# Side-chain changes in a minibinder against a phasin domain-containing protein

The target is a phasin domain-containing protein from Pseudomonadota, possibly a single domain of it.

Target sequence: MFEMKAKTSPEGVDAFKQITAIVTDAVNNYVTTLQAITPVKDYLQITTSIKERFGDDPSATAQAMIKHMFDPELMMSSVKSLEEISSAAVKRMQADQSAALTTLKGTSDSYFKSITEAKTPEAWKSVQVDSMVEFYKDFKDISEEQMNTVNAIYVGSKSWMESTVASYCAK

Starting binder sequence: SEEKIEEIEEIVERLRELIDEIIEAGEDVKEALEDLYDVIEDGESPKAQSKAFGVMLPSTIEWYEKRNEFLDVGDELLDLL

The two are predicted to dock like this:
Amino acid sequence: MFEMKAKTSPEGVDAFKQITAIVTDAVNNYVTTLQAITPVKDYLQITTSIKERFGDDPSATAQAMIKHMFDPELMMSSVKSLEEISSAAVKRMQADQSAALTTLKGTSDSYFKSITEAKTPEAWKSVQVDSMVEFYKDFKDISEEQMNTVNAIYVGSKSWMESTVASYCAK
Amino acid sequence: SEEKIEEIEEIVERLRELIDEIIEAGEDVKEALEDLYDVIEDGESPKAQSKAFGVMLPSTIEWYEKRNEFLDVGDELLDLL
């Protein structure tokens, strides 16, 4: 019976749309953040909040967190990291798509060669079905491998977001 | 039976037609990925990169939808065998 992991379900299509939207939003958010690198108003609000919570002598950790929230080098490093992750993900998708097309074209050529070489109408009818079943099996494997790549990219993108948030909160 | 054989032959003909459509859709995705990769590697603006991701998305959705159609029709073939 057909396995769900080899077929891209409606939920799988939605997940891929979400991955693309997340990357697009993250890139746009970093452009907006770079354009607002030193908002004096936000710095004063954060300093006031630290004083309210920890008094006039906040911990070294809280002061480091404030410094890194307004650190243009950290912001630019995070955008560069996103660009590197996006490049790696697209390169992996390119490689998978090229391999899939090479396999599909080769399998298609083998299928049509097999049915062309059949000597009688009865042989042709049997060969075309058997050869199509083999094509289907190869295509199903390709579909599963591509789904594994999509899942890996989703996990990597999520990990980048978590690491980026942690970087803004750390020294 | 002869009716079952004719049904199988019709399904196989549908699958042959889908092979060409899938390869064509796959070429469209490949081209969109190449363009997107170039935009990223050339260091174009974040807005240009976001736009290139948006162009790639419809091609990728079409590719997955055609894959799903082929797998569904192929499952029909296997159920008849």
């Amino acid at each position: 019976m057909f396995e769900m992991k080899a077929k891209t379900s409606p939920e799988g299509v939605d997940a891929f749309k979400q991955i693309t939207a997340i990357v697009t939003d993250a890139v746009n958010n970093y452009v907006t953040t770079l354009q607002a690198i030193t908002p004096v108003k936000d710095y004063l609000q954060i300093t006031t909040s630290i004083k309210e919570r920890f008094g006039d002598d906040p911990s070294a950790t809280a002061q480091a967190m404030i410094k890194h929230m307004f650190d243009p080098e950290l912001m630019m490093s995070s955008v560069k990291s996103l660009e590197e992750i996006s490049s790696a993900a697209v390169k992996r998708m390119q490689a998978d798509q090229s391999a899939a097309l090479t396999t599909l074209k080769g399998t298609s050529d083998s299928y049509f060669k097999s049915i062309t070489e059949a000597k009688t109408p009865e042989a042709w009818k049997s060969v075309q079905v058997d050869s199509m079943v083999e094509f289907y099996k190869d295509f199903k494997d390709i579909s599963e491998e591509q789904m594994n790549t999509v899942n890996a990219i989703y996990v990597g993108s999520k990990s980048w977001m978590e690491s980026t948030v942690a970087s803004y909160c750390a020294k | 039976s002869e009716e079952k054989i004719e049904e199988i032959e019709e399904i196989v003909e549908r699958l042959r037609e889908l092979i060409d459509e899938i390869i064509e859709a796959g070429e469209d995705v490949k081209e969109a990925l190449e363009d997107l990769y170039d935009v990223i590697e050339d260091g174009e603006s974040p807005k240009a990169q976001s736009k290139a991701f948006g162009v790639m998305l419809p091609s990728t959705i079409e590719w997955y939808e055609k894959r799903n159609e082929f797998l569904d029709v192929g499952d029909e073939l296997l159920d008849l065998l």

All structures and effects on binding described here are computational predictions, not measurements.

## Contacts along both binder helices

Round 1 changes I to A at position 8, in the binder's first helix, and Y to N at position 64, in its second. If both changes are made, the binder is predicted to bind better. I8 only grazes target V129, and alanine has no steady partner. Y64 likewise only grazes target V150, whereas asparagine hydrogen-bonds to the backbone of target T38 and rests against P39. Binder L57 and T60 also gain contact with target A36. The compact amide may let the second helix settle closer, although neither change is tested alone. This design becomes the baseline.

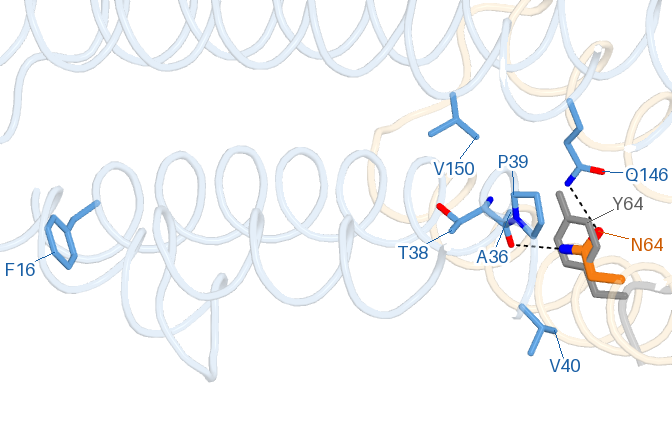
Y to N at position 64, with the old side chain in gray, the new one in orange and target residues, including A36, T38 and P39, in blue. Throughout, dashed lines are the polar contacts of just the one model drawn; the discussion ignores those that don't recur across predictions.

Round 2 introduces G to A at position 26 and E to R at position 27, and the result is a large predicted decline in binding. In the baseline, the G26 backbone hydrogen-bonds to target Q97, while E27 lies against target L101 and forms a salt bridge with K105. The variant cannot be placed reliably on the target. Arginine could repel the lysine, and the added methyl group could crowd a close approach between helices. Neither change is kept.

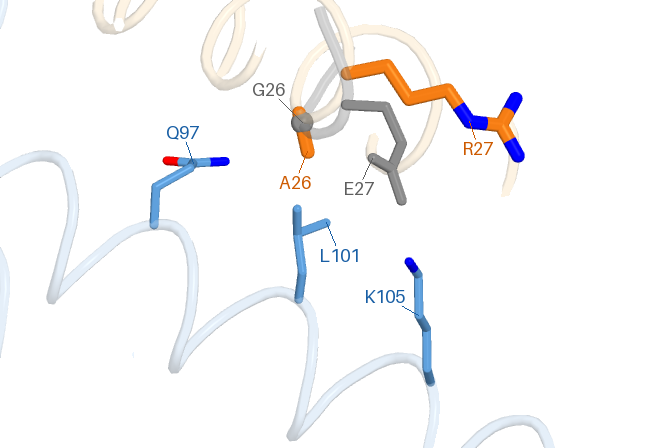
G to A at position 26 and E to R at position 27, overlaid on the baseline pose near target Q97, L101 and K105.

For the round 3 variant, S to Y at position 50, predicted binding deteriorates sharply. This second-helix serine hydrogen-bonds to target N29; tyrosine instead leans on target A26 and N29. Some contacts form elsewhere, but binder L33, I40 and F53 lose target Q97, V90 and T32, respectively. The ring seems to fit only at the cost of packing elsewhere, and serine stays.

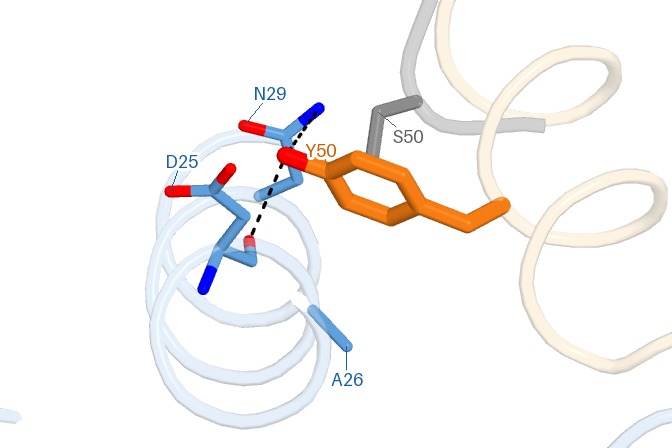
S to Y at position 50, beside target D25, A26 and N29.

Round 4 combines N to F at position 64 with F to N at position 70. Benchmarked against the baseline, the variant ranks far lower for predicted binding and is discarded. No dependable complex emerges. One change removes the amide that bonds to the backbone of target T38, and the other removes a ring nestled among target F135, Y136 and F139. Either loss could be responsible.

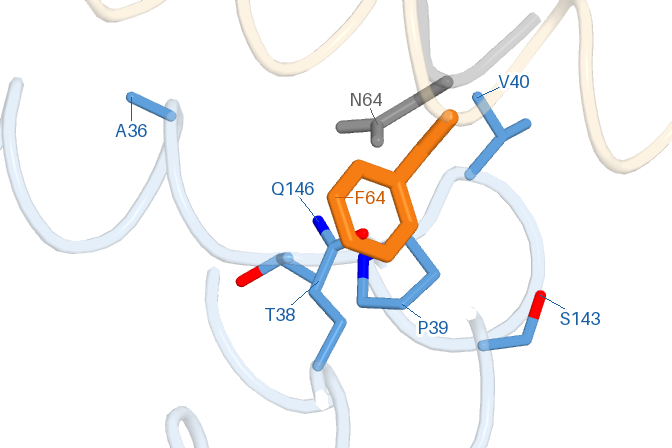
N to F at position 64, overlaid on the baseline pose near target T38 and P39.

Round 5 changes V to I at position 12 and I to D at position 40, toward opposite ends of the first helix. If these are made, the binder is expected to bind worse. I12 touches the same target residues as valine: Q128, V129 and M132. D40 hydrogen-bonds to target S87 but gives up isoleucine's contact with V90, and binder M56 loses target A36. A carboxylate may be a poor substitute for nonpolar packing here, though its effect is not isolated. The baseline stands.

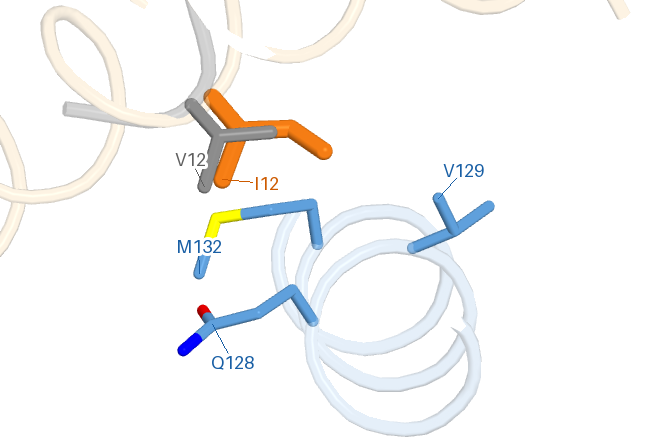
V to I at position 12, with target Q128, V129 and M132.

## The second helix and its target partners

Round 6 introduces R to Q at position 67, and what follows is a steep decline in predicted binding. Arginine lies along target F139 and S143 and hydrogen-bonds to Q146. The variant's placement is uncertain, but glutamine, shorter and uncharged, plausibly cannot supply both the packing and the polar reach. Arginine is retained.

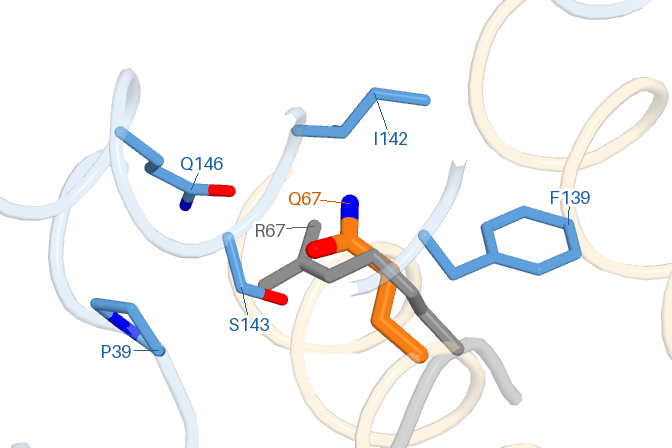
R to Q at position 67, overlaid on the baseline pose near target F139, S143 and Q146.

For the round 7 variant, F to S at position 70 with L to A at position 77, modelled binding deteriorates greatly. Serine keeps contact with target F139 but not F135 or Y136, while A77 settles against target M132, which leucine only brushes. Binder R16, L33 and R67 also lose interactions with target Y111, Q97 and F139, respectively. Together with round 4, this suggests that the aromatic patch prefers a large nonpolar partner, although both rounds include a second change. The pair is dropped.

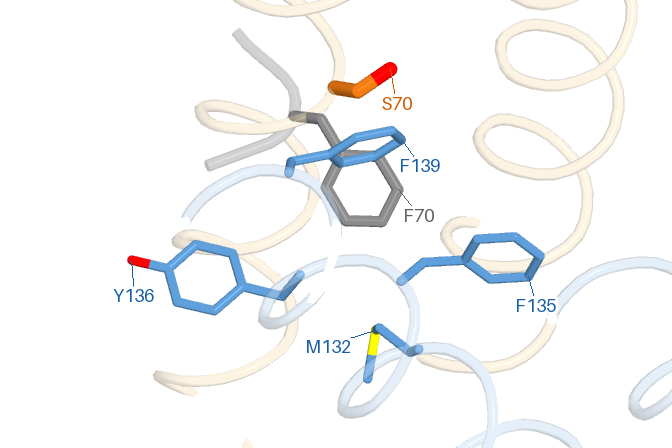
F to S at position 70, facing target M132, F135, Y136 and F139.

Round 8 pairs L to T at position 57 with L to F at position 78. Compared with the baseline, the variant ranks about equally for predicted binding. L57 covers target T32, Q35 and A36, whereas threonine only skims T32. F78 keeps leucine's contact with target Y136 but loses V133, and binder M56, L71 and L81 also shed contacts. These losses do not explain the level outcome, and the baseline is unchanged.

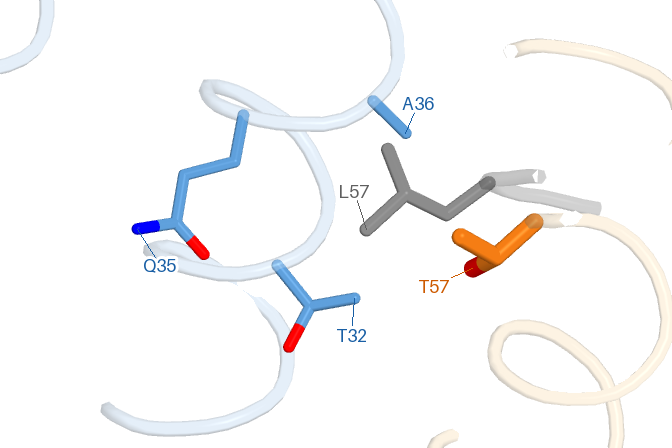
L to T at position 57, with target T32, Q35 and A36.

If K is changed to Y at position 47, as in round 9, the binder is predicted to bind far worse. Lysine makes only marginal contact with target D25, and tyrosine finds no lasting partner. Farther along the helix, binder F53, M56 and L57 part from target N29, A36 and Q35, respectively. Lost attraction to the aspartate may contribute, but the local contacts hardly explain so large an effect. Lysine stays.

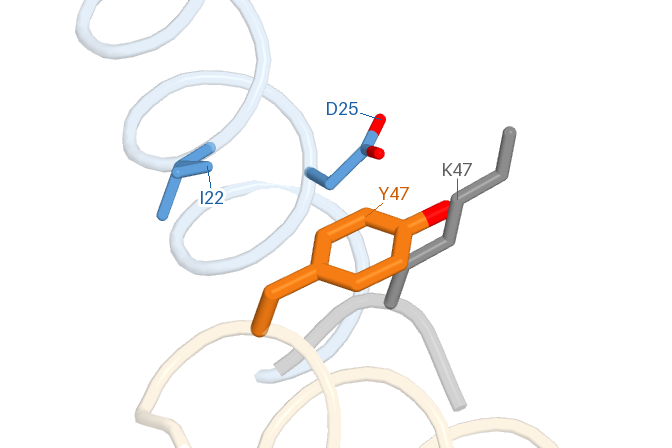
K to Y at position 47, near target I22 and D25.

## The target surface from M93 to Q128

Round 10 introduces L to V at position 33, giving a large drop in predicted binding. From the first helix, leucine reaches target M93, Q94 and Q97; with valine, no convincing bound arrangement is found. Valine is shorter and less favorable in helices, so hydrophobicity alone appears insufficient here. Leucine is kept.

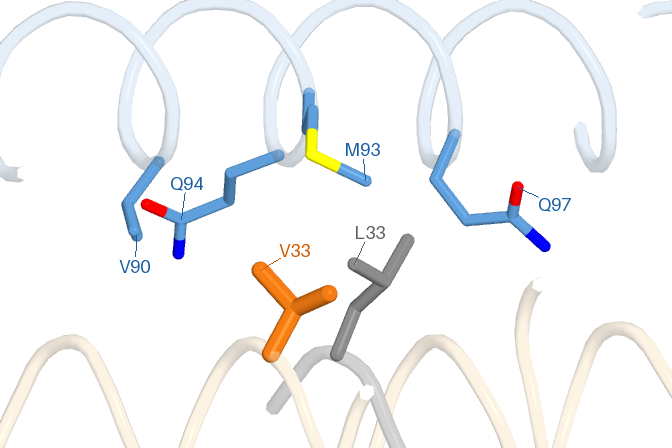
L to V at position 33, with target M93, Q94 and Q97.

For the round 11 variant, R to N at position 16, computed binding deteriorates severely. The baseline arginine hydrogen-bonds to target Y111, and the variant yields no trustworthy structure for comparison. Asparagine may be too short to reach across the interface, or may weaken the first helix, so the hydrogen bond itself need not be the cause. The change is set aside.

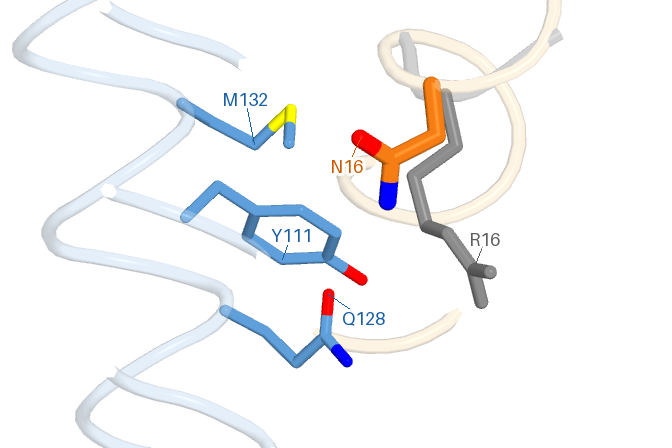
R to N at position 16, overlaid on the baseline pose near target Y111, Q128 and M132.

Round 12 changes W to L at position 63 and N to H at position 68. Set against the baseline, this variant ranks far lower for predicted binding. W63 extends from the second helix to target Q97 and L104, while N68 scarcely meets target P39 and V40. Loss of the broad indole surface is a plausible cause, but the changes are not separated and the variant's binding mode is unresolved. Neither is adopted.

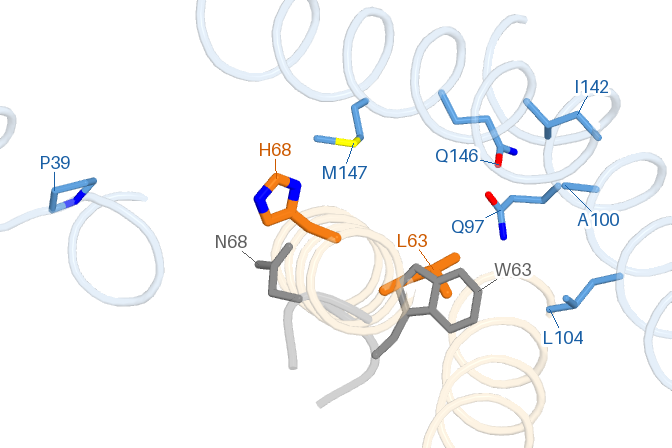
W to L at position 63 and N to H at position 68, with target residues including P39, Q97 and L104.

Round 13 changes E to I at position 9 and E to L at position 27. If both are made, the binder is expected to bind much worse. I9 lies against target K125 and Q128, where glutamate only grazes K125. L27 preserves contact with target L101 but cannot form the salt bridge to K105. Elsewhere, gains include a salt bridge from binder E6 to target K125, while binder L33, F53 and M56 lose contacts. As in round 2, the negative charge at position 27 may matter, though it is again not tested alone. Both glutamates remain.

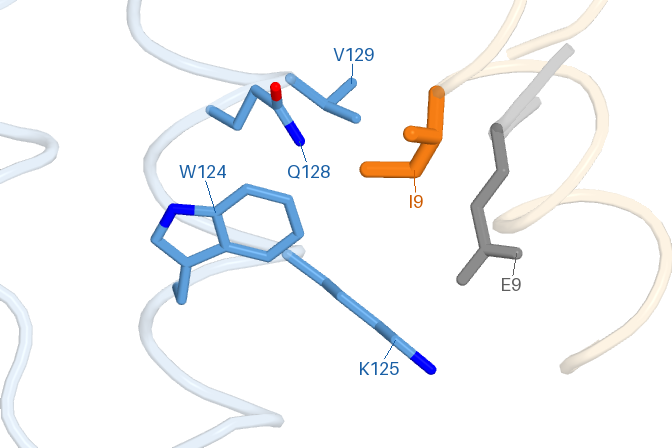
E to I at position 9, with target W124, K125, Q128 and V129.

## The flanks of the second helix

Round 14 introduces D to E at position 75, and the result is an improvement in predicted binding. Aspartate hydrogen-bonds to target Y136, which the longer glutamate only brushes. The binder shifts, bringing its A8, E9 and V12 onto target W124, while its V12, R16 and F53 lose interactions with target M132, Y111 and T32, respectively. Releasing the bond to the tyrosine may allow a better overall fit, with the benefit arising on the other helix. This variant becomes the baseline.

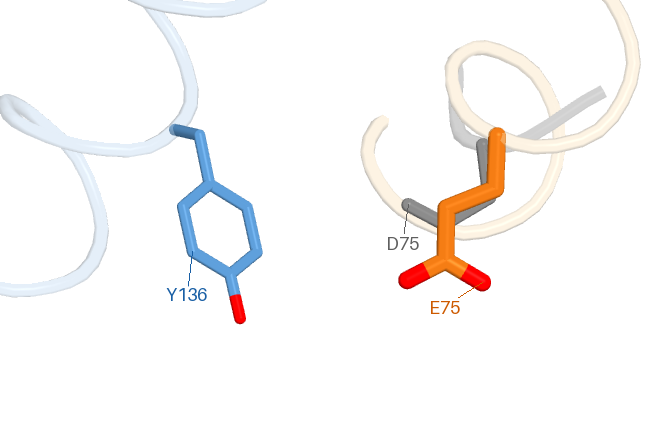
D to E at position 75 beside target Y136, with the previous binder overlaid on the new pose.

For the round 15 variant, M to Y at position 56, predicted binding persists essentially unchanged. Methionine has no stable target partner in the shifted baseline, whereas tyrosine reaches target M93. The added contact brings no evident advantage, and methionine is retained.

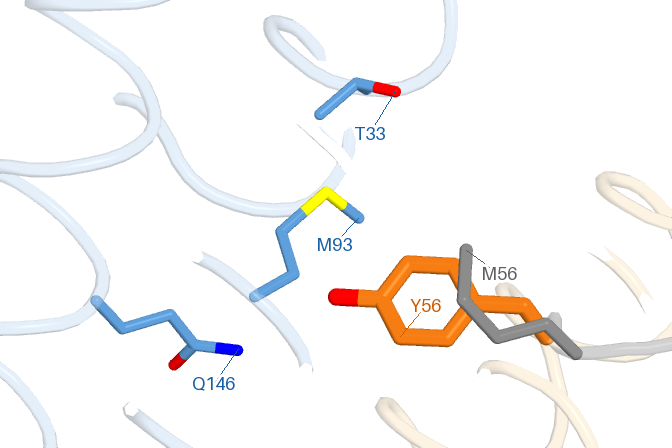
M to Y at position 56, with target T33, M93 and Q146.

## The interface as a whole

The best design is that of round 14, which carries I to A at position 8, Y to N at position 64 and D to E at position 75. Its predicted binding is far better than that of the starting design, and its interface is modelled with confidence.

Final binder sequence: SEEKIEEAEEIVERLRELIDEIIEAGEDVKEALEDLYDVIEDGESPKAQSKAFGVMLPSTIEWNEKRNEFLDVGEELLDLL

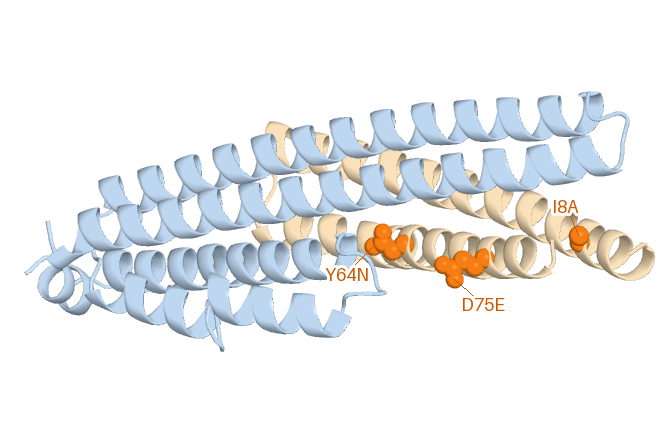
The final complex, with the target in pale blue, the binder in pale orange and side chains that differ from the start as orange spheres.

The predictions favor a long, largely nonpolar binder face supported by far-reaching polar side chains. Single changes argue for leucine at position 33, against target M93 and Q94; arginine at 67, across target F139, S143 and Q146; and arginine at 16, which now rests on target F112. Paired changes suggest, less firmly, phenylalanine at 70 for the target's aromatic patch, tryptophan at 63, isoleucine at 40, glycine at 26 and glutamate at 27 opposite target K105.

The favored pose has glutamate at binder position 75 and brings positions 8, 9 and 12 against target W124. Alanine at 8 and asparagine at 64 are supported only as a pair, and the asparagine's earlier contacts are absent from the final interface. The predictions disfavor shortening the main contact residues or placing tyrosine at binder position 47 or 50, and they reward the fit of both helices more consistently than any added local contact.